User: A binder has to pay for stripping water from a site that mixes oily side chains, charges and exposed loop backbone. How does a 72-residue minibinder handle such a site on the Vibrio YqcC-like domain-containing protein?

The target is: MVPYLPISSRFFFMSKYYQLNQSLNELEQCLKMLQLWQDRPPSVQDLSSQQPFAVDTLLPEQWLQWIFIPQMRQRMLTATVPSGFAMTPYFIEAWQDNPGYQPVIATLIKIEEHCRGA

The starting binder is: MSEKEEYRKAQIHLEAYLFYARKMRKGKKLSPKEKREYDFAKREVDEFMEKKGISGLELPFYIAYILSQPDQ

Predicted starting complex, target first:
Amino acid sequence: MVPYLPISSRFFFMSKYYQLNQSLNELEQCLKMLQLWQDRPPSVQDLSSQQPFAVDTLLPEQWLQWIFIPQMRQRMLTATVPSGFAMTPYFIEAWQDNPGYQPVIATLIKIEEHCRGA
Amino acid sequence: MSEKEEYRKAQIHLEAYLFYARKMRKGKKLSPKEKREYDFAKREVDEFMEKKGISGLELPFYIAYILSQPDQ
């Protein structure tokens, strides 16, 4: 049994972050459909990178699955989601040789829009 | 320099750093000019993170937050 969430917490989630939540679910589904979603996590060392996007240890899709999505979901629960975000240039450059990953980029654009104040 | 302008500069350096870091990860060599640009961008990002006391995990979120604020 999942305990009842406080009514204010559930209402806040459904009313404020509904579109963002849907876009994060879409992102996860896109990664799964493109076979980029992994069953095994990266090492603790790789996940502990001090570099932006863990650029020295993680592939862009690994950063999305293991860092970004969990962080955004946690921030929705604590109402600390940033009101702006500029990550898509990284993925556009990183995946210039993979045009089949465009649906992921489109979803990231939606996420950025919803963080911008939607 | 305003705080928001400081973060705009940090964003520019971050984008340059990430561009060259990925190029090297793909096994490509940087020219001497590109290497200097990479080293400069990386130093600027590292110094910004140290100055603000933020990790690379937090950096894109923090830049996004500050740049989304009004200029007041």
């Amino acid at each position: 049994m999942v305990p009842y969430l406080p009514i204010s917490s559930r209402f806040f989630f459904m009313s404020k972050y509904y579109q963002l939540n849907q876009s994060l679910n879409e992102l996860e589904q896109c990664l799964k459909m493109l076979q980029l979603w992994q069953d095994r996590p990266p090492s603790v060392q790789d996940l502990s990178s001090q570099q932006p996007f863990a650029v020295d240890t993680l592939l862009p899709e690994q950063w999305l699955q293991w860092i970004f999505i969990p962080q955004m979901r946690q921030r929705m629960l604590t109402a600390t989601v940033p009101s702006g975000f500029a990550m898509t240039p990284y993925f556009i450059e990183a995946w210039q040789d993979n045009p089949g990953y465009q649906p992921v980029i489109a979803t990231l654009i939606k996420i950025e829009e919803h963080c911008r104040g939607a | 320099m305003s705080e928001k302008e400081e973060y705009r500069k940090a964003q520019i350096h971050l984008e340059a750093y990430l561009f060259y870091a990925r190029k090297m990860r793909k096994g490509k060599k940087l020219s001497p000019k590109e290497k200097r640009e990479y080293d400069f961008a990386k130093r600027e990002v590292d110094e910004f993170m140290e100055k603000k006391g933020i990790s690379g995990l937090e950096l894109p979120f923090y830049i996004a937050y500050i740049l989304s604020q009004p200029d007041q």

Expert: Ranking variants helps answer that. Each trial changes the template, meaning the best binder so far. All structures and outcomes here are computed predictions, untested by experiment.

User: Might the Leu14Val variant be expected to bind the target more poorly?

Expert: No; binding should be similar. Leu14, in the binder's first helix, rests against target Pro52, which the shorter valine only grazes. Close contact here seems dispensable, and the template keeps leucine.

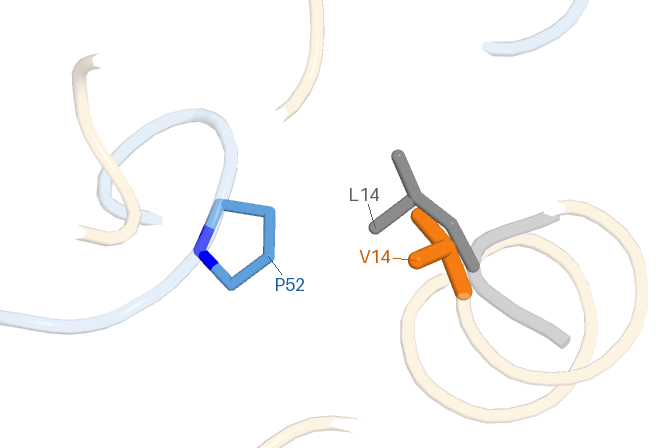
Leu14Val beside target Pro52, with the old side chain gray, the new one orange and the target blue. Each close-up shows one of several predicted models, with close polar atoms joined by dashes; only those that persist from model to model count as bonds in the text.

User: Does Met49Tyr leave binding intact?

Expert: Yes, predicted binding is essentially untouched. In the second helix, methionine's contact with target Pro52 gives way to tyrosine brushing target Gln50. Contacts gained and lost elsewhere may balance out. Methionine stays.

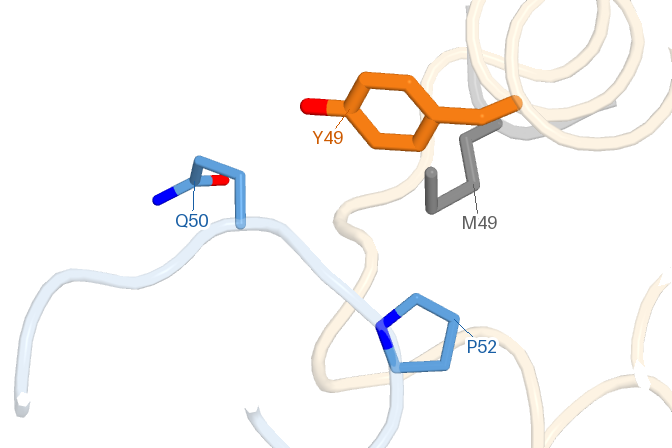
Met49Tyr with target Gln50 and Pro52.

User: Could Leu18Gln cost the binder some of its grip on the target?

Expert: Yes, the predicted grip loosens. This first-helix leucine nestles among target Pro52, Phe53, Val55 and Tyr90. The variant cannot be placed reliably, but a polar amide probably suits those oily surroundings poorly.

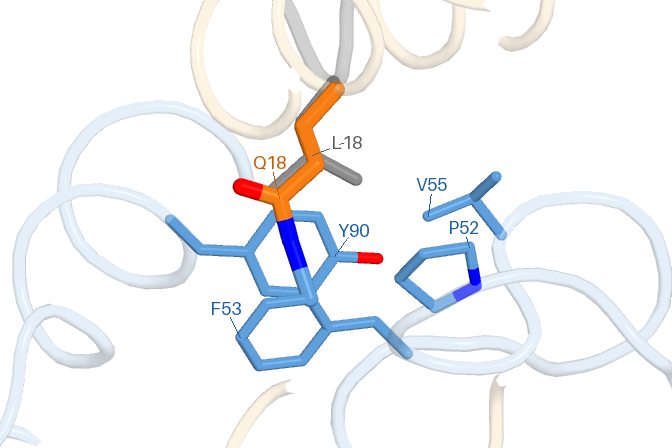
Leu18Gln with target Pro52, Phe53, Val55 and Tyr90.

User: Might Arg25Val be expected to weaken binding?

Expert: No; it should bind similarly, though its placement is uncertain. From the first helix, arginine hydrogen-bonds to the backbone of target Val55, Thr57 and Leu58. Valine's side chain cannot, so the contacts leave this tolerance unexplained. Arginine stays.

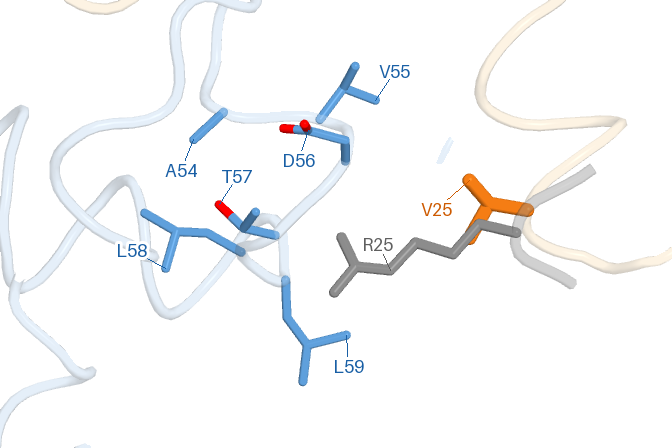
Arg25Val with the target stretch from Ala54 to Leu59.

User: Does binding survive Arg22Lys intact?

Expert: No, the change impairs predicted binding. Binder Arg22, also in the first helix, lies against target Tyr90 and Ala94 and forms a salt bridge with target Glu93. Lysine keeps the charge, so arginine's reach or flat tip may matter, but there is no dependable variant structure to check.

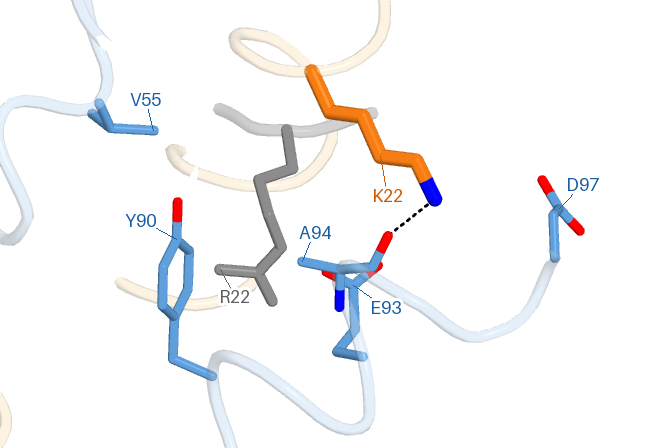
Arg22Lys with target Tyr90, Glu93, Ala94 and Asp97.

User: Could Ala64Gly cost the binder some grip?

Expert: No, the modelled grip tightens greatly, and this becomes the template. In the third helix, alanine presses against target Gly84 and Phe85, whereas glycine only skims that loop. Binder Pro60 gains contact with target Pro52 and Trp63, although binder Gly56 loses its backbone hydrogen bond to target Gln50. Glycine usually destabilizes helices, but removing the methyl may let this one seat better.

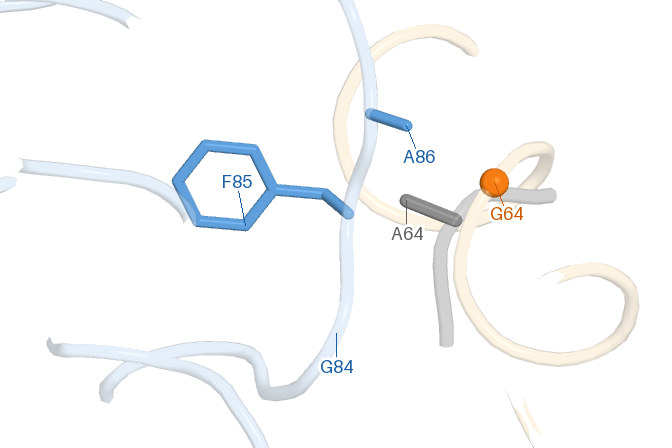
Ala64Gly with target Gly84, Phe85 and Ala86, the old binder laid onto the new pose.

User: Might the Ser55Asp variant bind more poorly?

Expert: Yes, poorer binding is expected. Neither residue at this binder loop position touches the target steadily, yet binder Pro60 and Phe61 both lose contact with target Trp63. The new charge may shift the adjoining helix.

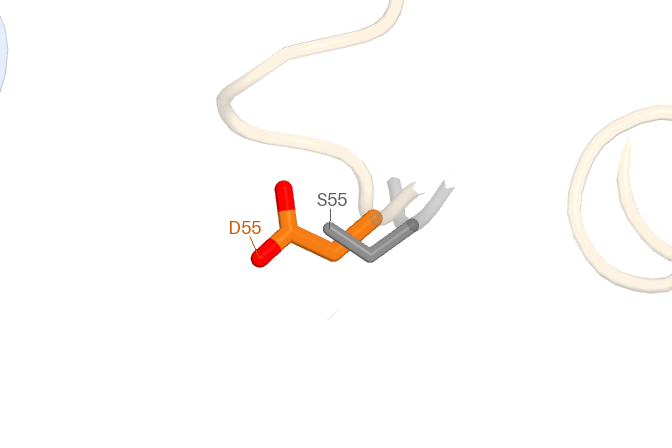
Ser55Asp, with no target residue near enough to draw.

User: Does Arg22Leu leave binding intact?

Expert: No, it is predicted to impair binding. Leucine still meets target Tyr90 and Ala94, and also lies against target Val55 and Glu93, but it cannot form the salt bridge. Binder Arg25 also loses its bond to target Thr57. Extra nonpolar contact apparently fails to repay these losses.

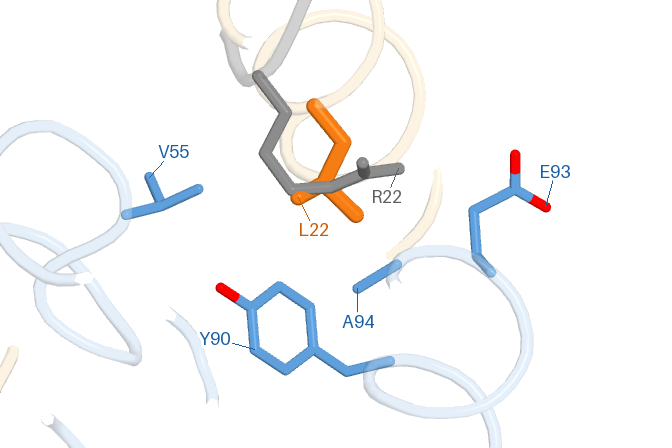
Arg22Leu with target Val55, Tyr90, Glu93 and Ala94.

User: Could Lys35Gln loosen the binder's grip?

Expert: No, the computed grip stays as before. Neither side chain at this second-helix position has lasting contact with the target, which probably explains why its charge matters little. Lysine stays.

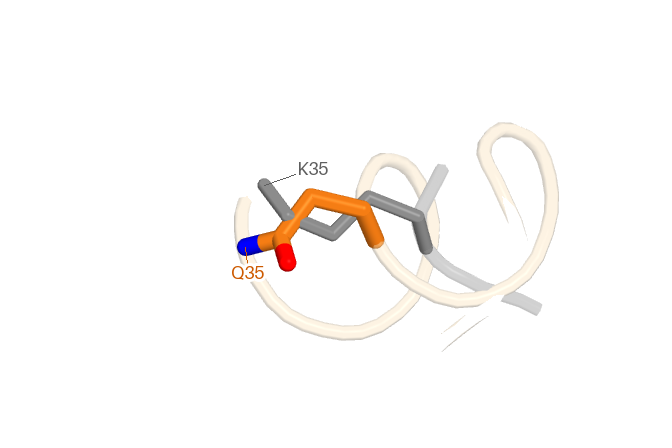
Lys35Gln, with no target residue within drawing range.

User: Might Arg25Ile be expected to bind more poorly?

Expert: Yes, far poorer binding is expected. In this template, arginine hydrogen-bonds to the backbone of target Thr57 and Leu58, while isoleucine merely leans on target Asp56. Those bonds may matter, but since the starting binder tolerates valine, their value could depend on the template.

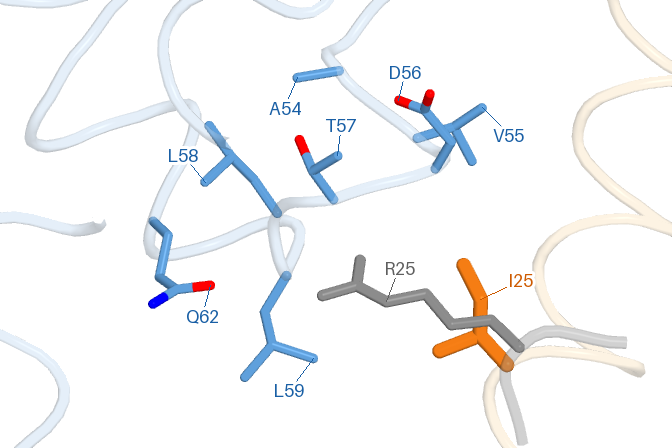
Arg25Ile with target Ala54 through Leu59, and Gln62.

User: Does Gly56Ile preserve binding?

Expert: No, it severely impairs predicted binding. This third-helix glycine sits just within reach of target Gln50, Gln51 and Pro52. A branched side chain may crowd that loop, though the variant's position is too uncertain to tell.

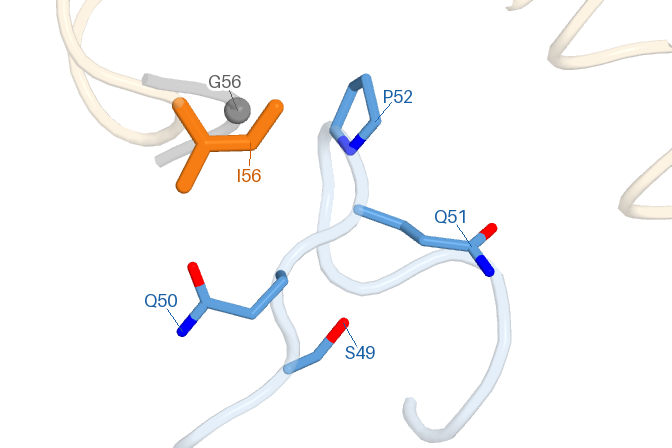
Gly56Ile with target Ser49, Gln50, Gln51 and Pro52.

User: Could Phe19Asn cost the binder some of its hold?

Expert: Yes, the predicted hold loosens sharply. The first-helix phenylalanine lies against target Glu93, which asparagine hardly reaches, and binder Arg22 loses its salt bridge to that glutamate. The ring may help position the charged pair.

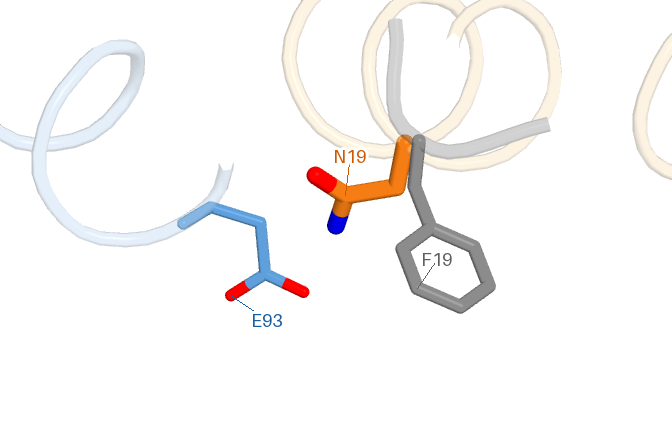
Phe19Asn with target Glu93.

User: Might Arg22Lys bind more poorly on the template carrying Gly64?

Expert: Yes, much poorer binding is expected. Arginine here still pairs with target Glu93 and touches target Tyr90 and Ala94. The lysine variant again has no trustworthy placement, but both templates suggest that positive charge alone is insufficient.

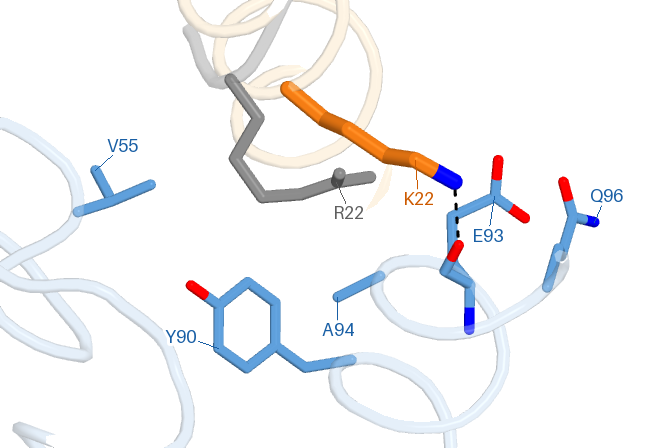
Arg22Lys with target Tyr90, Glu93, Ala94 and Gln96.

User: Does Leu18Met leave binding intact?

Expert: No, modelled binding suffers greatly. Methionine meets target Phe53, Val55 and Tyr90 just as leucine does, so the local contacts do not explain it. Elsewhere, binder Pro60 loses target Pro52 and binder Phe61 loses target Trp63, hinting that the different shape unsettles the third helix.

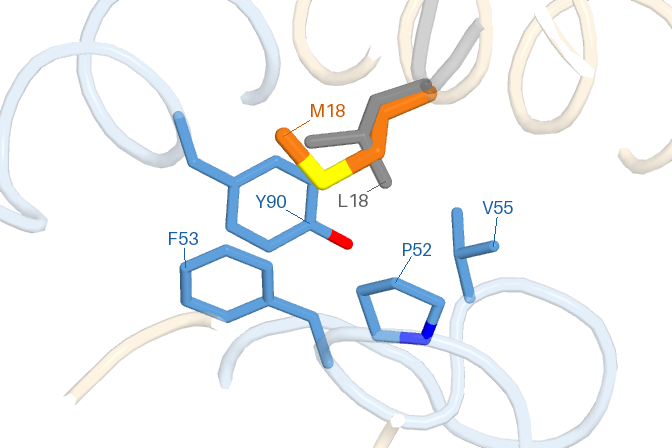
Leu18Met with target Pro52, Phe53, Val55 and Tyr90.

User: Could Gly56Gln cost some grip?

Expert: Yes, the computed grip loosens greatly. Glutamine makes fuller contact than glycine with target Gln50, Gln51 and Pro52, and hydrogen-bonds to the backbone of target Ser49. However, binder Pro60 and Phe61 lose target Trp63. As with isoleucine, bulk here may prop the helix away from its nonpolar partners.

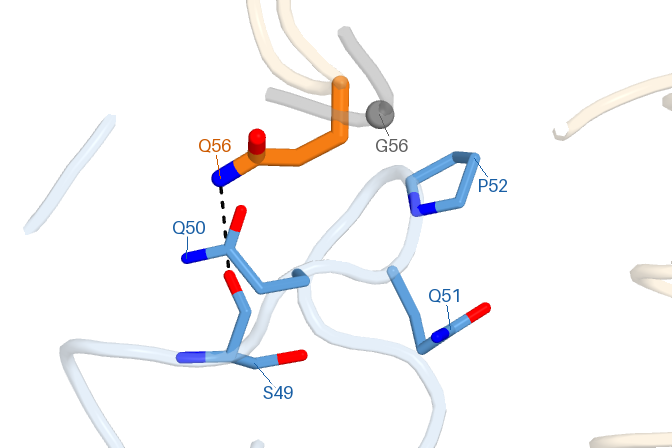
Gly56Gln with target Ser49 through Pro52.

User: Might the Arg25Tyr variant bind less well?

Expert: Yes, it should bind far less well. Tyrosine rests on target Leu59 without replacing arginine's bonds to the backbone of target Thr57 and Leu58. Together with isoleucine, this suggests that the current template prefers a long, flexible hydrogen-bond donor here.

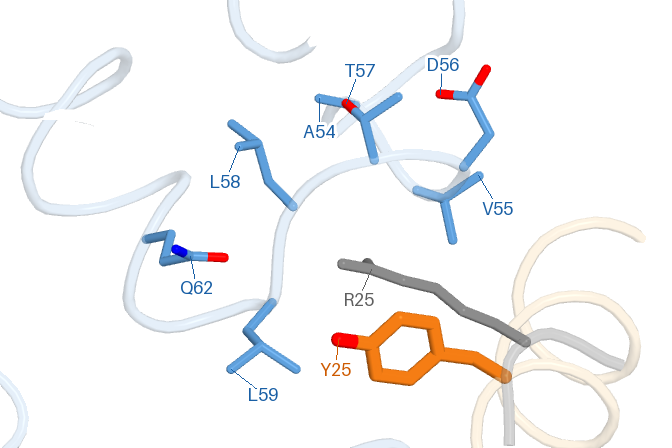
Arg25Tyr with target Ala54 through Leu59, and Gln62.

User: Does Pro60Ile leave binding intact?

Expert: Yes, and it greatly improves predicted binding, so it joins Gly64 in the template. Both residues touch target Pro52, Phe53 and Trp63. Isoleucine may fill that hydrophobic patch better, and it gives the third helix a backbone NH that proline lacks. Binder Tyr17 also gains contact with target Gln51 and Pro52, while binder Arg25 gives up its bond to target Thr57.

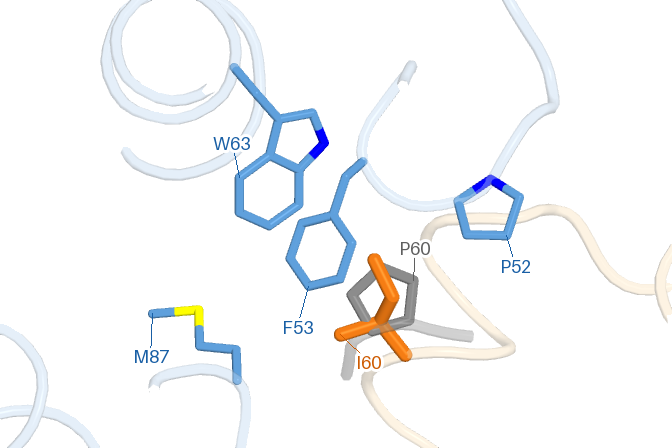
Pro60Ile with target Pro52, Phe53, Trp63 and Met87.

User: Could Leu18Tyr cost the binder some of its grip?

Expert: No, the predicted grip stays about as before. Tyrosine keeps contact with target Phe53 and Tyr90 but loses target Val55. Binder Arg22 loses its salt bridge, while binder Arg25 gains a bond to the backbone of target Asp56. That bond and the aromatic surface may compensate. Leucine stays.

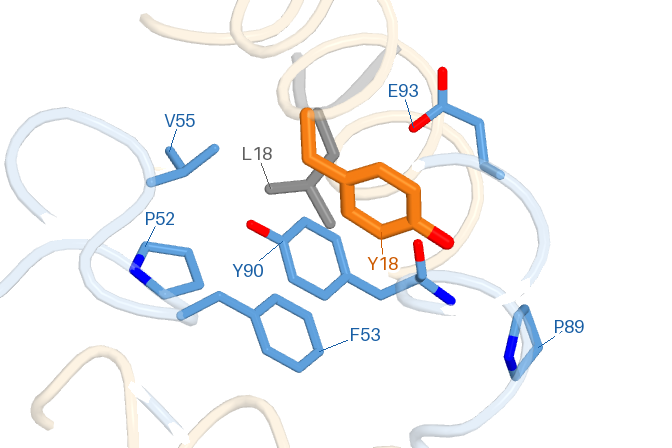
Leu18Tyr with target Phe53, Val55, Tyr90 and Glu93.

User: Which design ranks best overall?

Expert: The one carrying Ala64Gly and Pro60Ile, which is predicted to bind far better than the start and has a confidently modelled interface.

Its sequence is: MSEKEEYRKAQIHLEAYLFYARKMRKGKKLSPKEKREYDFAKREVDEFMEKKGISGLELIFYIGYILSQPDQ

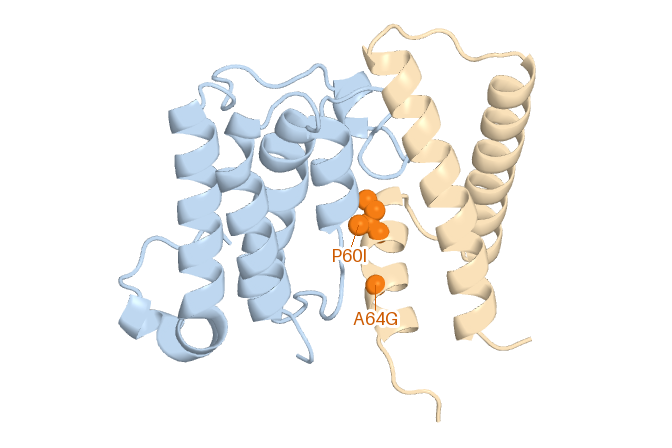
The whole final complex, with the target pale blue, the binder pale orange and side chains that differ from the start as orange spheres.

User: What does this target want from a binder?

Expert: The predictions favor well-fitted hydrophobic side chains around target Pro52, Phe53, Val55, Trp63 and Tyr90, supplied by binder Ile60 and Leu18. At binder position 18, tyrosine is tolerated on the final template, while glutamine and methionine fare worse on earlier ones. Binder Tyr17, Leu57 and Phe61 extend the interface, and binder Lys26 pairs with target Asp97, though no trial tests them.

For polar contacts, the predictions favor binder Arg22 opposite target Glu93, with binder Phe19 retained nearby, and binder Arg25 against the target's loop backbone. They argue against lysine or leucine at position 22, asparagine at 19, isoleucine or tyrosine at 25, and aspartate at 55. Binder positions 14, 35 and 49 each tolerate the change tried.

Where the third helix passes the target's loops, at binder positions 56 and 64, the predictions favor glycine. Larger residues there can touch more of the target and still give weaker predicted binding.